# A helical minibinder against the phosphocarrier protein HPr

A methionine anchors the description of this site on HPr: it belongs to a largely hydrophobic, helical surface bordered by arginines. The target comes from an unclassified Candidatus Omnitrophota bacterium, and the binder has 93 residues. All structures and binding outcomes here are computed predictions, with no measured affinities behind them.

Target sequence: MDSSTLVGMVVEHAETTQAKRSITVPCRLGMHLRVAALVVTMARNFQSDIQLCSNRLCVSAKSMLGMLELAAVRGKRLSLVARGADADRAVQVIADLFESKDVLCKGELTDEEVVDGHA

Starting binder: MSDILELIVDILRVIVDLGDVKKGLRVARRYSEFKRRGAHRVDFRKVKEAIKEIREEFDEKAEKLDEEERELQEAAFEILVEEVEEFIKKNER

The two are predicted to dock like this:
């Protein structure tokens, strides 16, 4: 049983399905390795090819080494591009991850934890 | 002769401590520089030995993590090992 059986109801232009969205790196310390791990493990749940592009550099969102090469800083705008049968869903899920600072940037100890409860 | 070996080891070790953002950024910069420089000679036996040692270190640290964090770090570690091994195969010849 191939993957086309699971998505047989969406037969039009399946080979050319592409989704694209602009995202911005939200974490104070940028696209560090834990952020990369979250993105890569999430991207690997999808069949589509998924890329993050900065200027002319495009890396696979399924590659830890690619994410290291990208080395995006806070505020960097990236193009998120997916191509494949589940491209729309892949882009939506990964873009939502970039909008969820508490999930994506977890482990960046904040100065708030040092303020000792005066907040 | 082992600057690529040290880089591979450092990449794998950063997974062991995903919260160390400074180390992760330093490794990313070194990896980008490595890709720009081109071909390198790699002692693949030493890389494979290092992977075994780092896996033991990883397993020890992973025992202390919440299940959710452990699953994330385990997945990232396995992905990175897979990519390093693939890199080795491409450069063994």
């Amino acid at each position: 049983m191939d993957s086309s059986t699971l998505v047989g109801m969406v037969v039009e232009h399946a080979e050319t399905t592409q989704a694209k969205r602009s995202i911005t790196v939200p974490c104070r310390l940028g696209m560090h390795l834990r952020v990369a791990a979250l993105v890569v493990t999430m991207a690997r749940n999808f069949q589509s090819d998924i890329q993050l592009c900065s200027n002319r550099l495009c890396v696979s969102a399924k590659s830890m080494l690619g994410m290291l090469e990208l080395a995006a800083v806070r505020g960097k705008r990236l193009s998120l591009v997916a191509r494949g049968a589940d491209a729309d869903r892949a882009v939506q899920v990964i873009a939502d991850l970039f909008e969820s600072k508490d999930v994506l940037c977890k482990g960046e100890l904040t100065d708030e934890e040092v303020v000792d409860g005066h907040a | 002769m082992s600057d690529i070996l040290e880089l591979i080891v450092d990449i794998l070790r950063v997974i062991v401590d995903l919260g160390d953002v400074k180390k992760g950024l330093r490794v990313a910069r070194r990896y980008s520089e490595f890709k720009r420089r081109g071909a390198h000679r790699v002692d693949f036996r030493k890389v494979k030995e290092a992977i075994k040692e780092i896996r033991e270190e990883f397993d020890e640290k992973a025992e202390k993590l919440d299940e959710e964090e452990r699953e994330l770090q385990e997945a990232a570690f396995e992905i990175l090992v897979e990519e390093v091994e693939e890199f080795i195969k491409k450069n063994e010849r």

Binder helix 4 initially lies across the target's Ala37, Leu38, Val40 and Met64, with glutamates reaching its Arg34 and Arg44. Helix 1 and the following loop cover the target's Leu33, while helix 2 meets its Leu68 and Glu69. Both chains have a Glu69. Each round applies substitutions to the binder and compares the variant with the running best.

## Helix 4 and the target's arginines

Round 1, E69D, leaves predicted binding about the same. The shorter acid on the binder still forms a salt bridge with the target's Arg34, suggesting some tolerance in length. The starting design remains the running best.

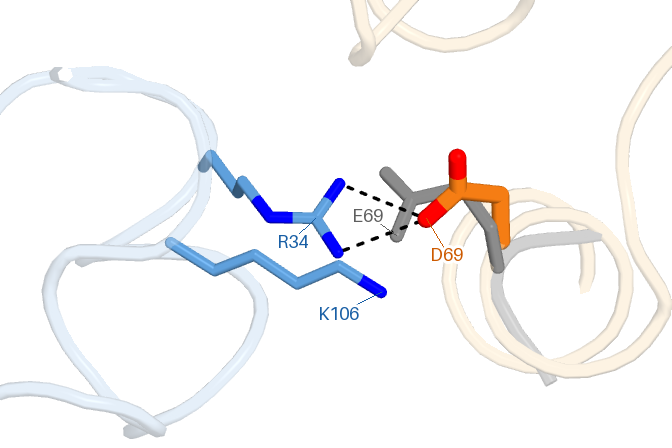
E69D beside Arg34 and Lys106, with the old side chain gray, the new one orange and target residues blue. Only one of the repeated predictions is pictured each time, with dashes for its possible hydrogen bonds; the discussion ignores those that don't recur across predictions.

In round 2, K35E+L72F+I79D is predicted to impair binding and is dropped. Binder position 35 loses its salt bridge to the target's Glu69, and Phe72 loses the leucine's contact with target Arg34. Asp79 pairs with target Arg44 but leaves Val40. The binder also moves, so no single cause stands out.

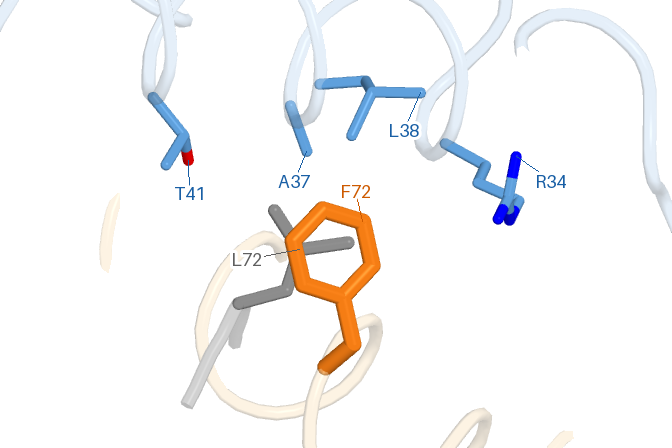
L72F with the target's Arg34, Ala37, Leu38 and Thr41.

Round 3, E82Q, makes little difference to the ranking and is not kept. The salt bridge to target Arg44 dwindles to a glancing contact. Binder Glu83 also pairs with that arginine, which may make Glu82 dispensable.

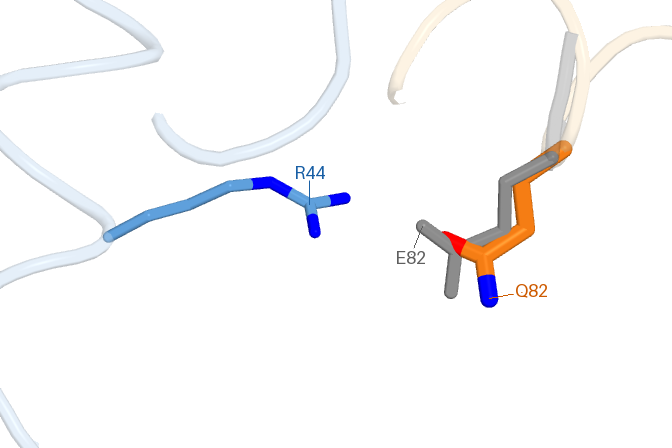
E82Q beside the target's Arg44.

With Y31H+E69K+E83K in round 4, predicted binding is far weaker, and the variant is discarded without a reliable docked arrangement. Binder Tyr31 normally rests against the target's Leu65, Leu68 and Glu69. The new lysines would face target Arg34 and Arg44, so charge repulsion is a plausible contributor.

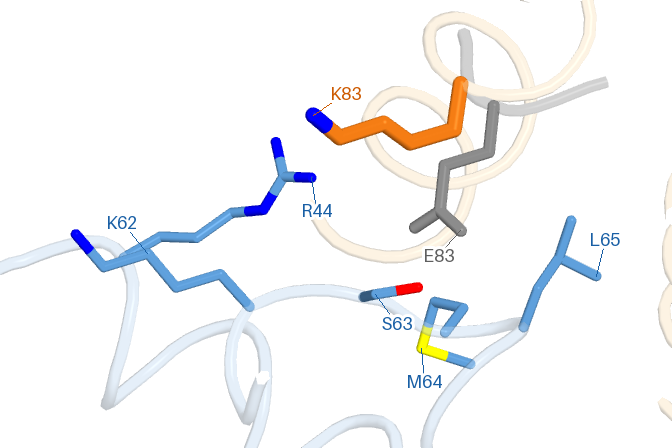
E83K laid onto the earlier design's pose, with the target's Arg44, Ser63, Met64 and Leu65.

Round 5, V21N+Y31R+E83W, also ranks far lower and is dropped, its placement again uncertain. It replaces binder Tyr31 and the valine that touches target Leu29 and His32. Tryptophan also cannot reproduce Glu83, which pairs with target Arg44 and hydrogen-bonds to Ser63 and the backbone of Met64 and Leu65.

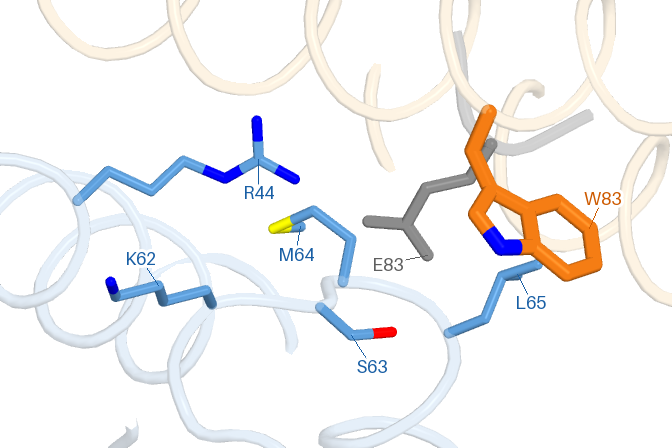
E83W laid onto the earlier design's pose, with the target's Arg44, Ser63, Met64 and Leu65.

## Around the target's Arg34

In round 6, L18A is predicted to improve binding and becomes the running best. The binder's loop gives up the leucine's contacts with target Leu33 and Arg34, while binder Glu69 now lies against Arg34 as well as pairing with it. Removing bulk may let the arginine settle against its partner.

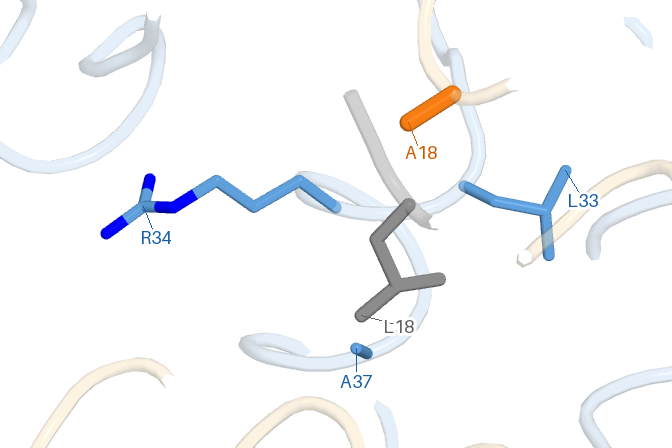
L18A with the target's Leu33, Arg34 and Ala37.

E69A, in round 7, is predicted to bind worse and is not kept. Alanine loses the salt bridge and only grazes target Arg34. Since aspartate is tolerated, this single substitution points to negative charge as the useful feature.

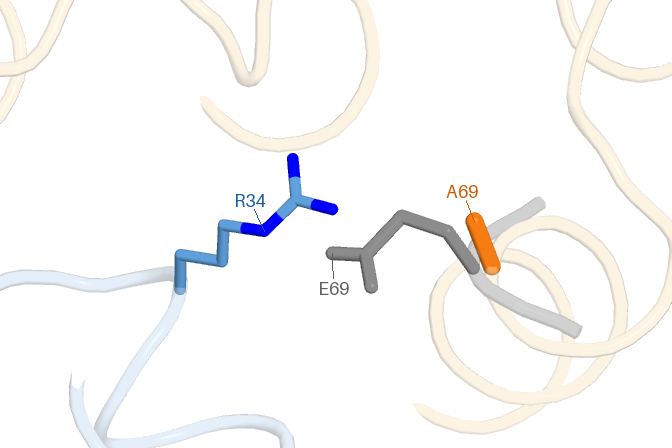
E69A beside the target's Arg34.

## The target's Ser63 to Glu69 stretch

Round 8, V21I+A28R+E83Q, ranks lower and is dropped. Binder Ile21 still touches target Leu29, and Arg28 extends beyond target Leu68 to Ala71 and Glu69, hydrogen-bonding to the latter's backbone. Gln83 keeps the glutamate's hydrogen bonds but loses the Arg44 salt bridge, a possible cost that the added contacts do not offset.

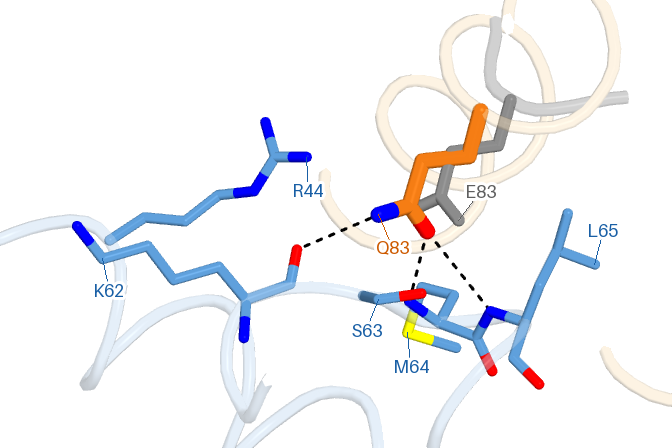
E83Q with the target's Arg44, Ser63, Met64 and Leu65.

Predicted binding is far weaker for A28F+I79V+E83L in round 9, which finds no dependable binding position and is discarded. It enlarges the alanine facing target Leu68 and shortens the isoleucine spanning Val40, Arg44 and Met64. Leucine at binder position 83 would leave the target's backbone amides without their hydrogen-bond acceptor.

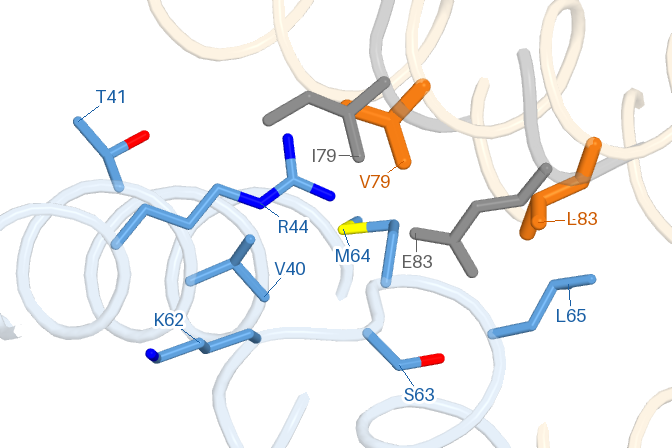
E83L and I79V with the target's Val40, Arg44, Ser63, Met64 and Leu65.

Round 10, V21M+A28W+L80W, is predicted to impair binding and is not kept. Binder Met21 trades target Leu29 for His32, Trp28 adds target Glu69, and Trp80 adds Leu68. Binder Glu83, however, no longer rests against Met64. The large rings may crowd this part of the interface.

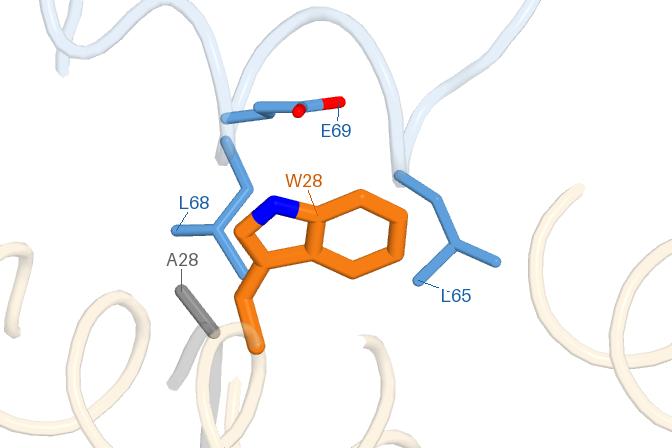
A28W with the target's Leu65, Leu68 and Glu69, the old binder laid onto the new pose.

## Facing the target's Ala37 and Met64

A76Q alone, in round 11, is predicted to bind far worse and is dropped. Glutamine keeps the alanine's contacts with target Ala37 and Met64 and adds a hydrogen bond to Thr41. But the binder is displaced: its Ile11, Ile15 and Glu69 lose packing against target Leu68, Leu33 and Arg34, respectively. There appears to be little room here.

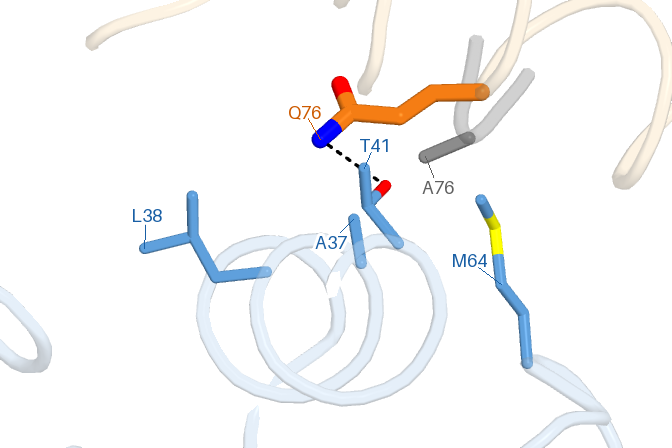
A76Q with the target's Ala37, Leu38, Thr41 and Met64.

Round 12, I15Q+Q73D+A76Y, ranks lower and is dropped too. Binder Asp73 gains a salt bridge with target Arg34, but Gln15 and Tyr76 lose Met64, the tyrosine reaching Leu38 instead. Binder Glu69 and Leu72 stop lying against Arg34. This again fits limited space at position 76, without isolating it.

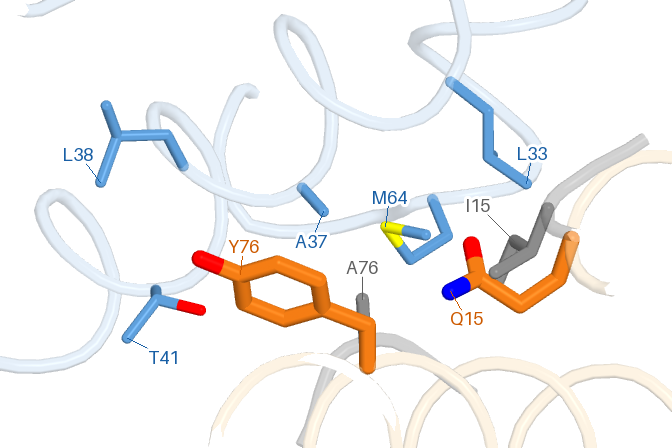
A76Y and I15Q with the target's Leu33, Ala37, Leu38, Thr41 and Met64.

## The target's Leu33 and Leu68 and their surroundings

In round 13, V21S+A28G+F58L gives stronger predicted binding and becomes the running best. Binder Ser21 lets go of target Leu29, Gly28 only brushes Leu68 and Glu69, and position 58 stays out of contact. Binder Ser32 now meets the target's Glu69, while Ile11 leaves Leu68. Smaller side chains may let helix 2 sit closer, though credit cannot be divided.

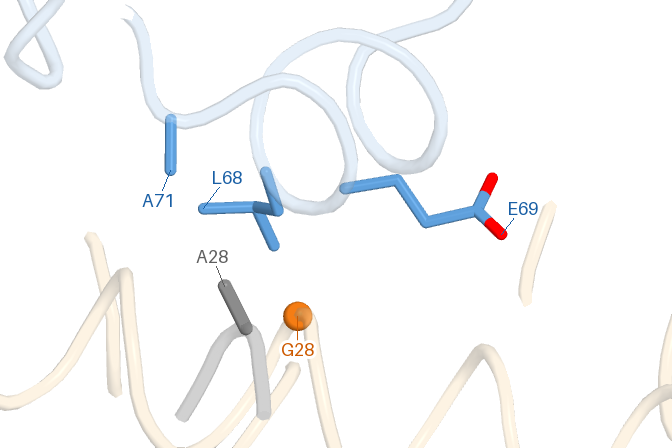
A28G with the target's Leu68, Glu69 and Ala71.

I15P+E69Q+A75L, in round 14, is predicted to bind worse and is not kept. Binder Pro15 still touches target Leu33 and Leu75 gains Thr41, but Gln69 lies against Arg34 without a salt bridge. Binder Ala18 and Ile79 lose target Leu33 and Val40, respectively. The missing charge may matter, as may a proline in helix 1.

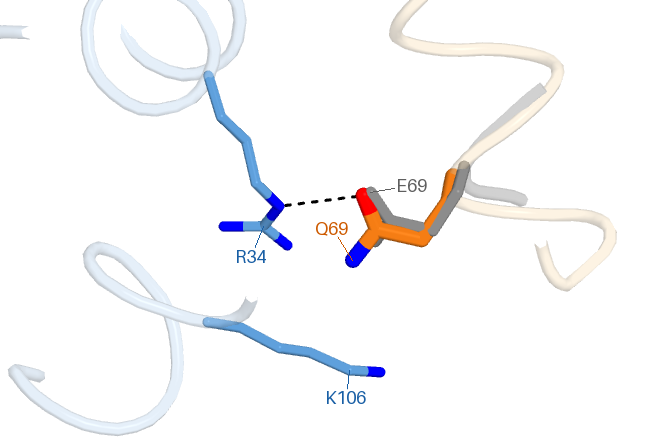
E69Q beside the target's Arg34 and Lys106.

Round 15, I15V+K35E+L72I, ranks lower and is dropped. Binder Val15 keeps target Leu33, Ile72 exchanges Ala37 for Arg34, and binder Glu68 gains a salt bridge to Lys106. K35E again removes the pairing with the target's Glu69, a plausible cost, though here too position 72 changes alongside it.

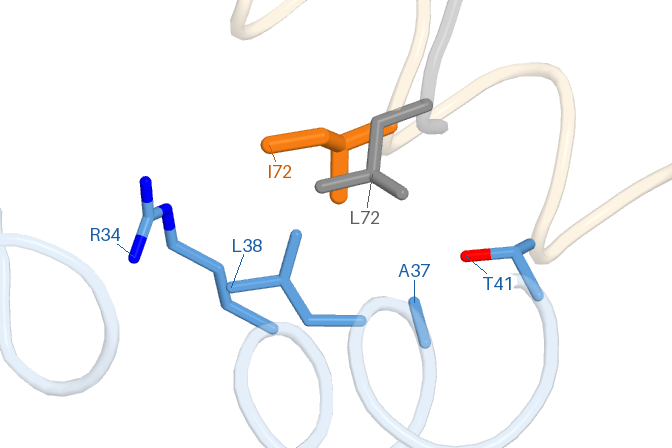
L72I with the target's Arg34, Ala37, Leu38 and Thr41.

In round 16, V14T+I15A+L25R is predicted to improve binding and becomes the running best. Binder Thr14 and Ala15 retain only faint contact with target Leu33, while Arg25 reaches Ala71 and Val73. The backbone of binder Ala18 now hydrogen-bonds to target His32 and the Leu33 backbone. These gains may outweigh the contacts that binder Ala76 and Leu80 lose with Met64 and Leu65, respectively.

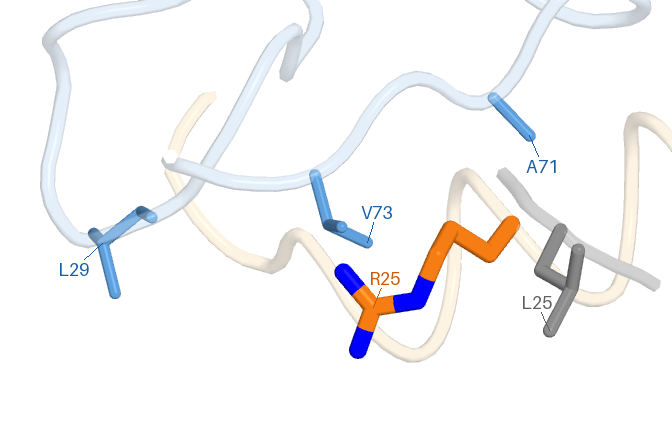
L25R with the target's Leu29, Ala71 and Val73.

Round 17, G19L+S32A+H40F, ranks higher and is carried forward. Binder Leu19 rests against target His32, which glycine hardly reaches. Ala32 stays against the target's Glu69 without the serine's hydrogen bond, and position 40 makes no lasting contact. Covering the histidine may help, but no variant tests it alone.

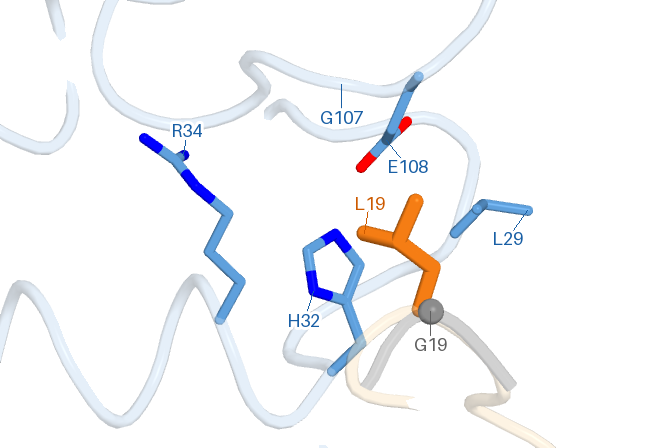
G19L with the target's Leu29, His32 and Arg34.

## The assembled interface

The round 17 design is the best overall, carrying V14T+I15A+L18A+G19L+V21S+L25R+A28G+S32A+H40F+F58L. It ranks far above the start, and its interface is predicted with confidence.

Final binder: MSDILELIVDILRTAVDALDSKKGRRVGRRYAEFKRRGAFRVDFRKVKEAIKEIREELDEKAEKLDEEERELQEAAFEILVEEVEEFIKKNER

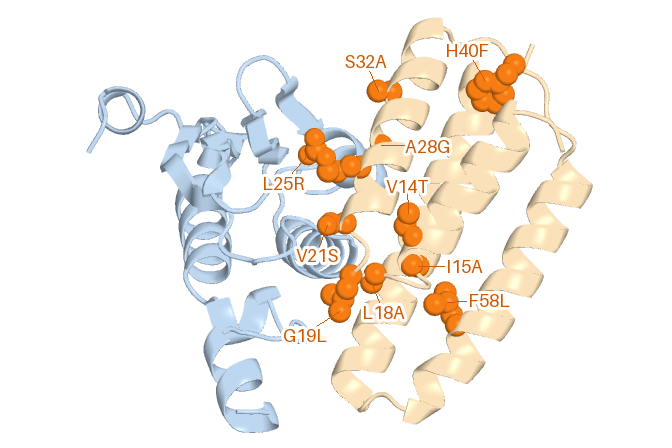
The final complex, with the target pale blue, the binder pale orange and side chains that differ from the start as orange spheres.

## What this target wants from a binder

The predictions favor a hydrophobic helix 4 with an acid near each end. Binder Leu72, Ile79 and Leu80 cover the target's Ala37, Leu38, Val40 and Met64. Position 69 favors an acid facing target Arg34, and in the final model it also reaches Lys106. Glu83 pairs with target Arg44 and hydrogen-bonds to the Ser63 to Leu65 segment. Every variant replacing it ranks lower, though always with other substitutions. The charge of Glu82 appears optional.

On helix 2, the predictions favor keeping Tyr31 against target Leu65 and Lys35 opposite the target's Glu69. Alanine is favored over leucine at binder position 18, whose backbone ends up hydrogen-bonded to target His32, Leu33 and Arg34. Small residues at 15, 21 and 28, together with Leu19 and Arg25, have support only in combination.

The predictions argue against enlarging binder Ala76, neutralizing or reversing the acids at 69 and 83, and, less firmly, adding bulk at 28. A new hydrogen bond or salt bridge seems to count for little when it comes with a poorer fit elsewhere.